# Side chains at the interface of a minibinder and a DUF4258 protein

The target is a DUF4258 domain-containing protein from Thiothrix.

Target sequence: MISKRFNKPVVLTYHAAEQMAERQIDEETLADLIESGDVKYKDEQHLWIYKSYPVRQDNMICAAAIERNNLIIKTVMINWELSDEH

Starting minibinder sequence: QLADTVKVEFDKEDKLFLVSINGELVIVLDVEALSEELGEKGKEFKSSQGVLILSEEKTDEYTLYIFELPKGYRVYVYKYKDSYELVVEKVQ

Predicted complex (target, then binder):
């Protein structure tokens, strides 16, 4: 998969791929998340990409990603909440 | 003689092993997320990287994880108490 948004190939860690299977997130949903989700940066290379999928009962999906020569998906989380730093 | 080019990199900052074959990144392993509870059963994970089959073998000295990659490659990860060793092999 190549992300048009980030102009880079997307690769998952083994852990992230395992989480997708466990949490029933298919590759189409992940692609939609990456291309259209909201982005919050932790620093210049580390970011969260998140989007609500109302059809699912698990509220919000978030990918923790590392931007290198590839967009590396490190983890995939469900029921994710955006924290305002308290 | 180079039929395929295999490259293994370790990213210290994020503790990742990155394995490339002919310039294509085929597997990324998060060292901290490797689970000793995985691998008693073969699993297939279909991703942009191909089909991953995880096997786990334990001894008193190490835990061995085996990943099968496209084009007949395997990655062996030996997890020791305080270190890892990674070997890439072409099976065919």
């Amino acid at each position: 998969m190549i992300s048009k948004r980030f102009n880079k190939p997307v690769v998952l860690t083994y852990h992230a791929a395992e989480q997708m299977a466990e949490r029933q997130i298919d590759e189409e949903t992940l692609a939609d998340l990456i291309e259209s989700g909201d982005v919050k940066y932790k620093d210049e290379q580390h970011l969260w990409i998140y989007k609500s999928y109302p059809v699912r009962q698990d509220n919000m999906i978030c990918a923790a990603a590392i931007e290198r020569n590839n967009l590396i998906i490190k983890t995939v989380m469900i029921n994710w909440e955006l924290s305002d730093e308290h | 003689q180079l039929a395929d080019t295999v490259k293994v990199e370790f990213d210290k900052e994020d503790k990742l092993f990155l394995v490339s074959i002919n310039g294509e990144l085929v597997i990324v392993l998060d060292v901290e997320a490797l689970s000793e509870e995985l691998g008693e059963k073969g699993k297939e994970f279909k991703s942009s990287q191909g089909v991953l089959i995880l096997s786990e073998e334990k001894t008193d000295e190490y835990t061995l994880y085996i990943f099968e990659l496209p084009k007949g490659y395997r990655v062996y990860v030996y997890k020791y108490k305080d270190s890892y060793e990674l070997v890439v092999e072409k099976v065919q």

All structures and binding effects described here are computed estimates, and only experiments could confirm them.

## The paired strand and the acidic patch

Following V28M, in the binder's third strand, predicted affinity for the target decreases relative to the starting design. Binder V28 rests against target V11 and T13, and its backbone hydrogen-bonds to that of target Y14. Methionine keeps all of this and also reaches target I72, so lost contacts cannot explain the drop. A likely reason is that valine, short and branched at its beta carbon, supports a strand better than a long, flexible side chain does. V28 stays.

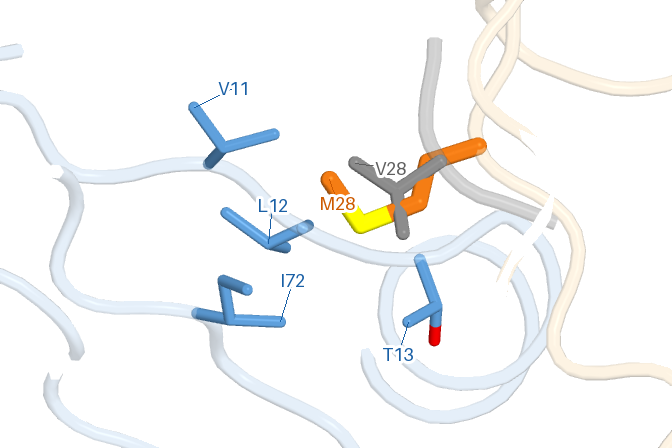
V28M beside target V11, L12, T13 and I72, with the old side chain in gray, the new one in orange and target residues in blue. Only one of the repeated predictions is pictured each time, with dashes for its possible hydrogen bonds; the discussion ignores those that don't recur across predictions.

The mutant combining D11T, in the first strand, with D14F, in the following loop, is also built from the starting design, and it is predicted to be the far weaker binder. Both binder aspartates form salt bridges with target R68, and D14 also hydrogen-bonds to target H46 and lies against H46 and I66. The mutant cannot be placed reliably on the target. Removing both negative charges beside the arginine is a plausible cause, though the changes cannot be judged separately. Neither is kept.

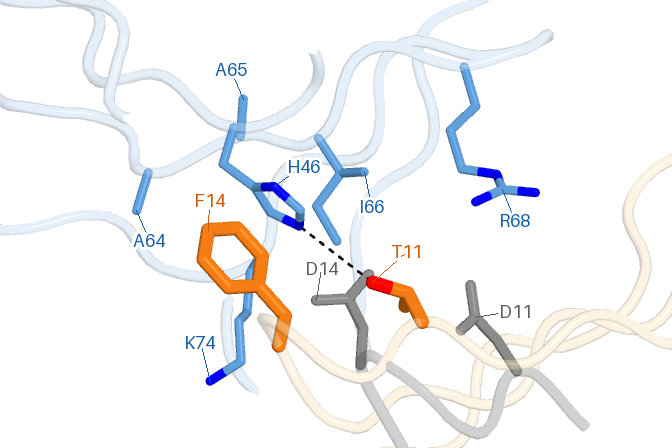
D11T and D14F, with target residues including H46, I66, R68 and K74.

With the starting design still the baseline, E13Q leaves predicted affinity about where it was. Binder E13, in the same loop as D14, only grazes target Q45, H46 and R68, and glutamine makes no lasting contact. A charge so loosely engaged seems to contribute little here. E13 is retained.

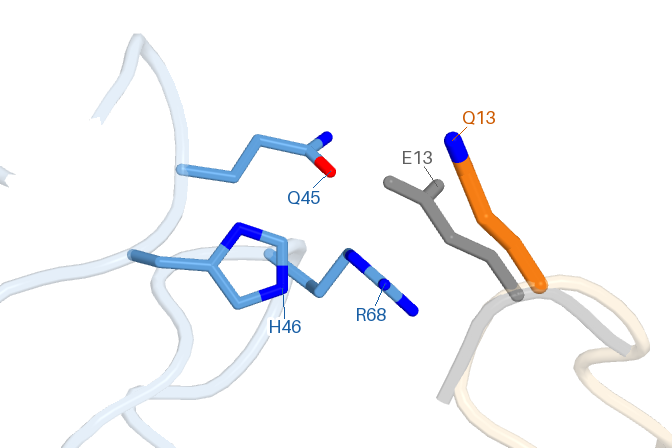
E13Q near target Q45, H46 and R68.

## Around the target's Y14 helix

Predicted affinity increases over that of the starting design following I53F, in the binder's fourth strand. Isoleucine has no steady contact with the target, whereas the larger phenylalanine reaches target Y14, whose ring offers a broad surface for nonpolar packing. The surroundings shift too: binder L29 and V51 now meet that tyrosine while L54 leaves it, and binder S48 hydrogen-bonds to target E27. The gain may come from this rearrangement as much as from the new ring. This mutant becomes the best design so far.

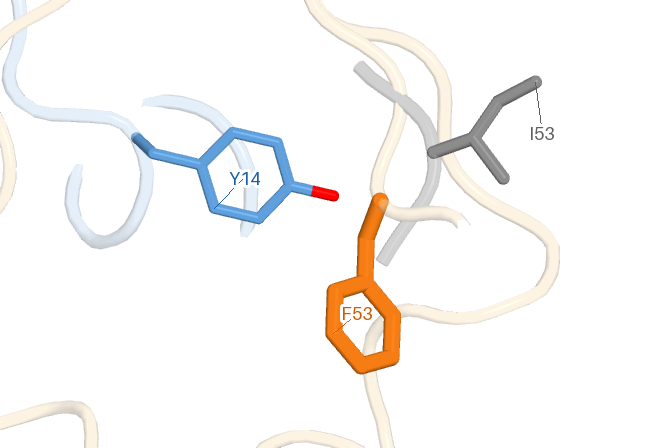
I53F and target Y14, with the old binder laid onto the new pose.

Built from the best design so far, the F45L mutant is predicted to be the weaker binder. From a binder loop, F45 spreads across target Y14, A17, E18 and A21 and makes a backbone hydrogen bond to Y14. Leucine touches only A17. Binder L38 picks up target E18, but binder V51 leaves target Y14, and binder Q49 loses its hydrogen bond to the backbone of target L12. With these neighbors, leucine appears to seat the loop less well, and the change is dropped.

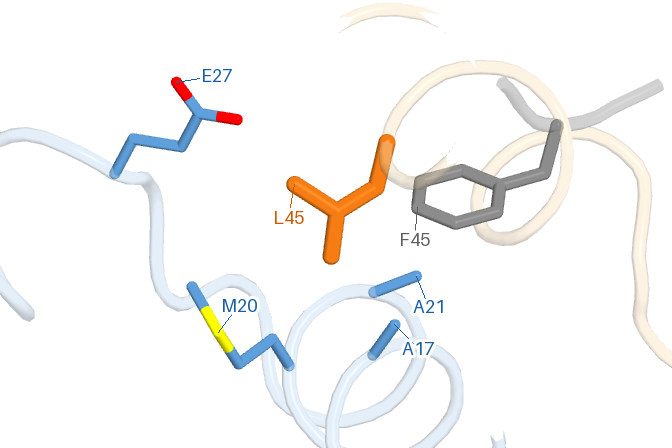
F45L with target A17, M20, A21 and E27, the old binder laid onto the new pose.

Against the best design so far, D11E together with V51W keeps predicted affinity at baseline. In the fourth strand, tryptophan preserves valine's contact with target Y14 and adds A17, while binder L34 and Q49 gain contacts with target Y14 and V11, respectively. Meanwhile, target R68 loses its salt bridges to binder positions 11 and 14 and pairs with binder E9 instead. Gains and losses may cancel, or each may be small. Neither change is carried forward.

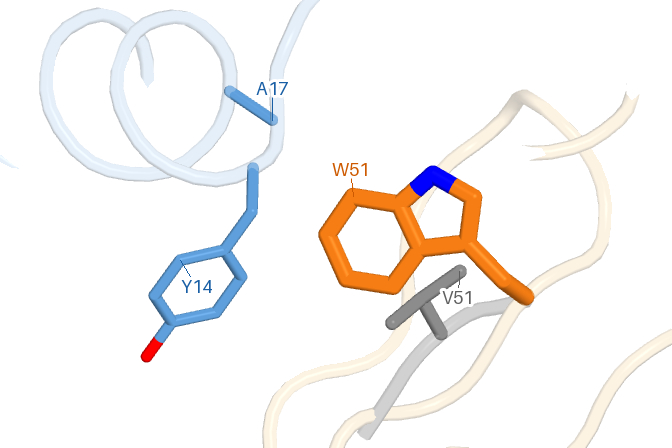
V51W beside target Y14 and A17.

Following the loop changes K41R and S48P, modelled affinity rises above that of the best design so far. Binder K41 has no steady partner, but arginine lies against target E22 and forms a salt bridge with it. Proline gives up serine's hydrogen bond to target E27 and only brushes A17. Elsewhere, binder E13 pairs with target R68 and binder E37 hydrogen-bonds to target Q19, while binder F53 leaves target Y14 and binder Q49 loses its bond to target L12. The new charge pairs and a stiffer loop could each help, and both changes are kept.

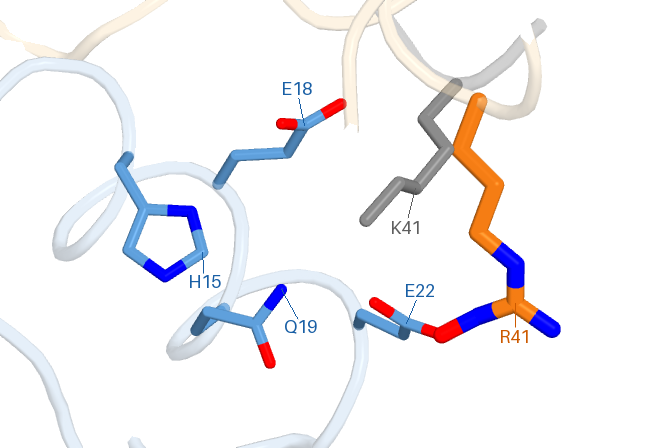
K41R with target H15, E18, Q19 and E22.

The E44G mutant, made from this new best design, is predicted to bind neither more strongly nor more weakly. This binder loop position has no persistent contact with the target as either glutamate or glycine, which may be why removing the side chain matters so little. The mutant is set aside.

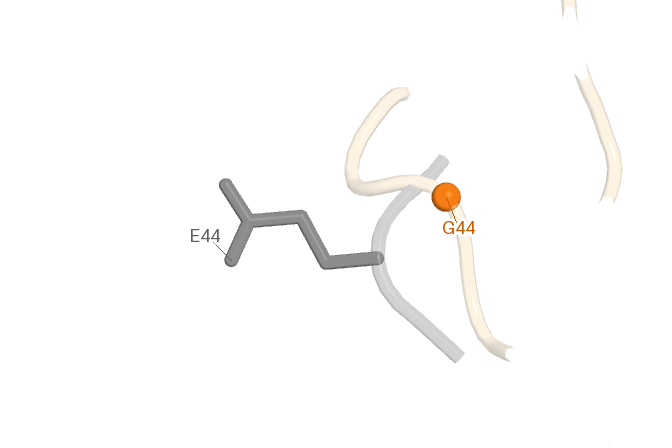
E44G, with no target residue close enough to be drawn.

With the best design so far as the baseline, I27F in the third strand raises predicted affinity. The contacts do not readily explain why: isoleucine sits against target Y14, while phenylalanine hardly reaches it. Binder L29 and S47 also leave that tyrosine, and binder E37 loses its bond to target Q19. In exchange, binder L25 meets target N70 and binder P48 meets target E27, so the larger ring may adjust how the two proteins sit together. I27F is carried forward.

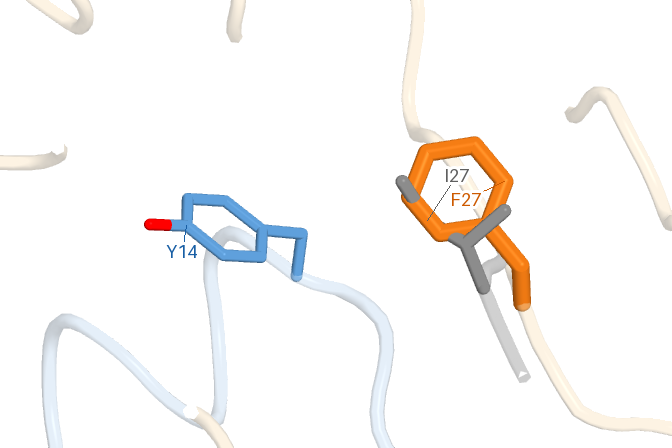
I27F next to target Y14.

## The third strand and the binder's loops

Predicted affinity falls far below that of the best design so far following E13K and V28D. Binder E13 has a salt bridge with target R68, although it also lies near the like charge of target D43. Binder V28 touches target T13 and pairs with the backbone of target Y14. No dependable bound arrangement emerges for the mutant. Lysine could repel R68, and aspartate would put a charge where the backbones pair, so either change could be responsible. Both are discarded.

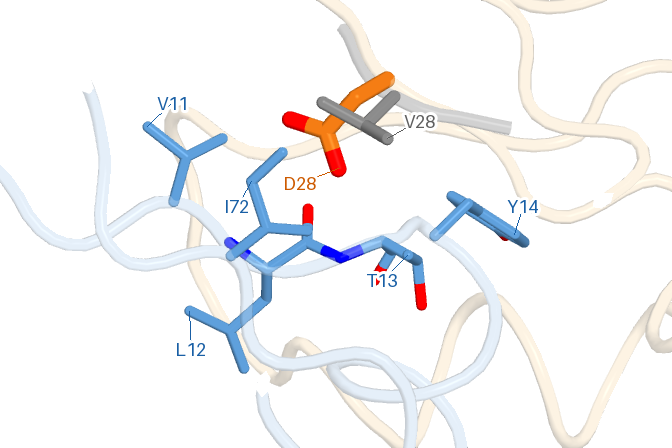
V28D with target V11, L12, T13, Y14 and I72, the mutant laid onto the earlier design's pose.

The mutant carrying F45L, S47A, Q49L and V51S is expected to be a much weaker binder than the best design so far. Binder L45 holds target Y14 and E18 but gives up A17 and A21. Alanine at binder position 47 gains target Y14, while L49 loses glutamine's faint contacts with target V10, V11 and L12. The small, polar S51 no longer reaches target Y14, and binder P48 leaves target E27. Thinner nonpolar cover over the helix may explain the loss, but no single change can be blamed, and none is kept.

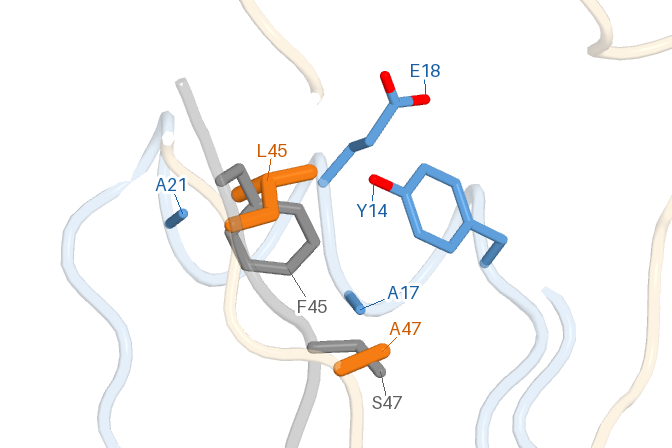
F45L and S47A with target Y14, A17, E18 and A21.

Taken together, L25H, R41Y, G42Y and Q49F lower computed affinity relative to the best design so far. In the third strand, binder L25 touches target V11 and N70, whereas the more polar histidine keeps only V11. Binder Y41 lies against target E18 and E22 and hydrogen-bonds to E22, where arginine at this stage only skims them. The rings at binder positions 42 and 49 find no steady partner. Binder F27 gains target Y14, but P48 loses target E27. The added bulk apparently does not repay what is lost, and the mutant is dropped.

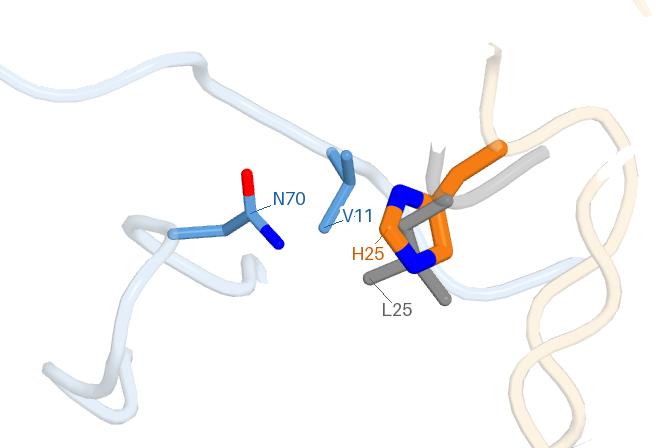
L25H beside target V11 and N70.

Following D14E, F45L, P48N and Q49H, all in loops, predicted affinity decreases from that of the best design so far. Binder E14 reproduces aspartate's contacts with target H46, I66 and R68. Binder L45 again loses target A17 and A21, N48 trades proline's contact with target E27 for A17, and H49 drifts from the target's strand to graze E27. The contacts point toward binder positions 45 to 49 as the cause, as does the earlier result for F45L alone, though a cost from D14E is not excluded. None of the changes is adopted.

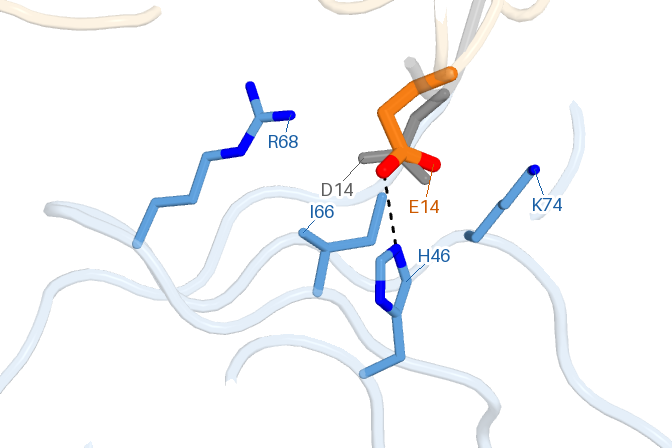
D14E with target H46, I66, R68 and K74.

The mutant with E44G, F45V, S47N and E56R is built from the best design so far, and it is predicted to be the stronger binder. Binder V45 loses all of phenylalanine's steady contacts, and N47 only brushes target Y14 and A17. Binder position 44 and fourth-strand position 56 have no steady partner before or after. The gains appear elsewhere, as binder F27 settles against target Y14 and binder Q49 against target L12. A reshaped loop may allow this, but the contacts give only a partial explanation. All four changes are kept, so a ring at position 45 is dispensable in this combination.

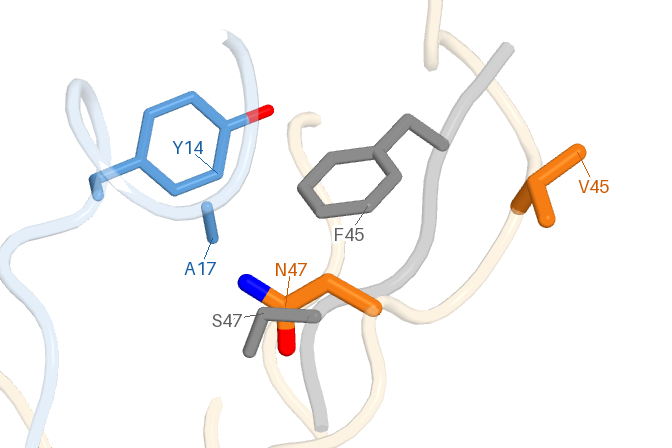
F45V and S47N with target Y14 and A17, the old binder laid onto the new pose.

With this new best design as the baseline, V28N sharply lowers predicted affinity. Asparagine keeps both the contact with target T13 and the backbone hydrogen bond to target Y14. Binder L25 leaves target N70, binder L16 gains target I72, and binder E13 moves away from target D43, shifts that seem too modest for so large a loss. Together with the methionine and aspartate mutants, this suggests that the position needs a compact, nonpolar side chain that favors a strand. V28 stays.

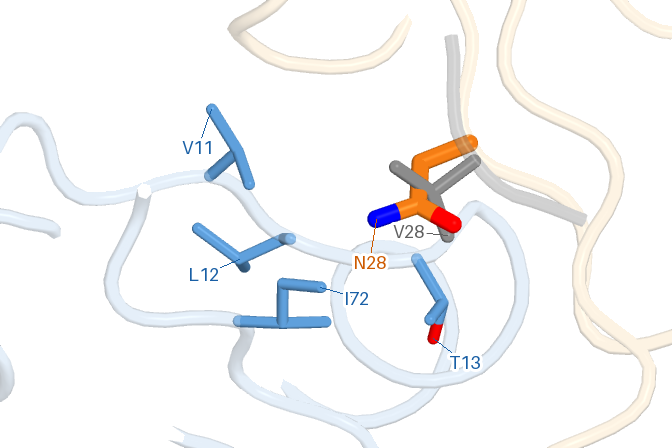
V28N beside target V11, L12, T13 and I72.

Predicted affinity is maintained following P48L, with the best design so far as reference. Binder P48 rests on target E27, while leucine rests on target M20, and binder N47 closes in on target A17. One modest contact seems to substitute for another, and proline is retained.

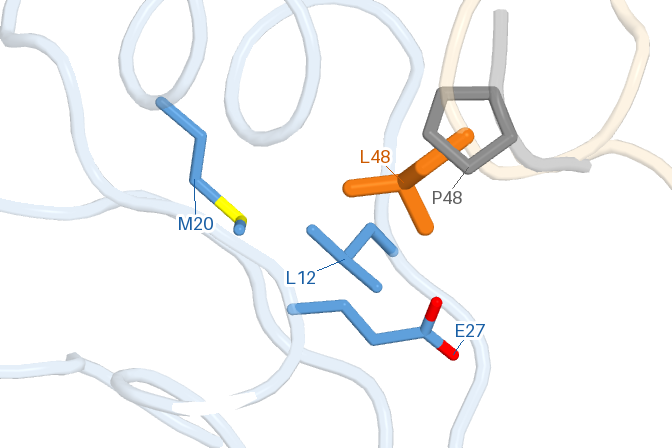
P48L with target L12, M20 and E27.

## The interface as a whole

The best design overall carries I27F, K41R, E44G, F45V, S47N, S48P, I53F and E56R, and it is predicted to bind far better than the starting design.

Its sequence: QLADTVKVEFDKEDKLFLVSINGELVFVLDVEALSEELGERGKGVKNPQGVLFLSREKTDEYTLYIFELPKGYRVYVYKYKDSYELVVEKVQ

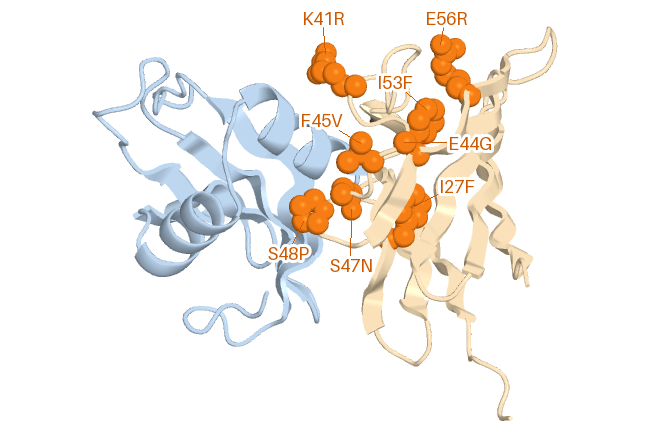
The final complex, with the target in pale blue, the binder in pale orange and side chains that differ from the start as orange spheres.

The predictions favor a binder whose third strand pairs with the target's backbone at Y14, with valine at binder position 28 and L25 against target V11 and N70. They also favor nonpolar side chains around the target's Y14 ring, supplied here by binder F27, L38, V51 and F67. Phenylalanine is preferred to isoleucine at binder positions 27 and 53, although F53 has no steady target contact in the final complex.

Around this center, the favored designs match the target's charges: binder D11 and D14 face target R68, D14 also bonds to target H46, and binder R41 faces target E22. Binder position 48 accepts proline or leucine, and position 44 needs no side chain.

The predictions argue against long or polar side chains at binder position 28 and against replacing both acids at 11 and 14 with uncharged residues. Every mutant with leucine at 45 also loses ground, yet valine there is part of the best combination, so changes in that loop are best judged together with their neighbors.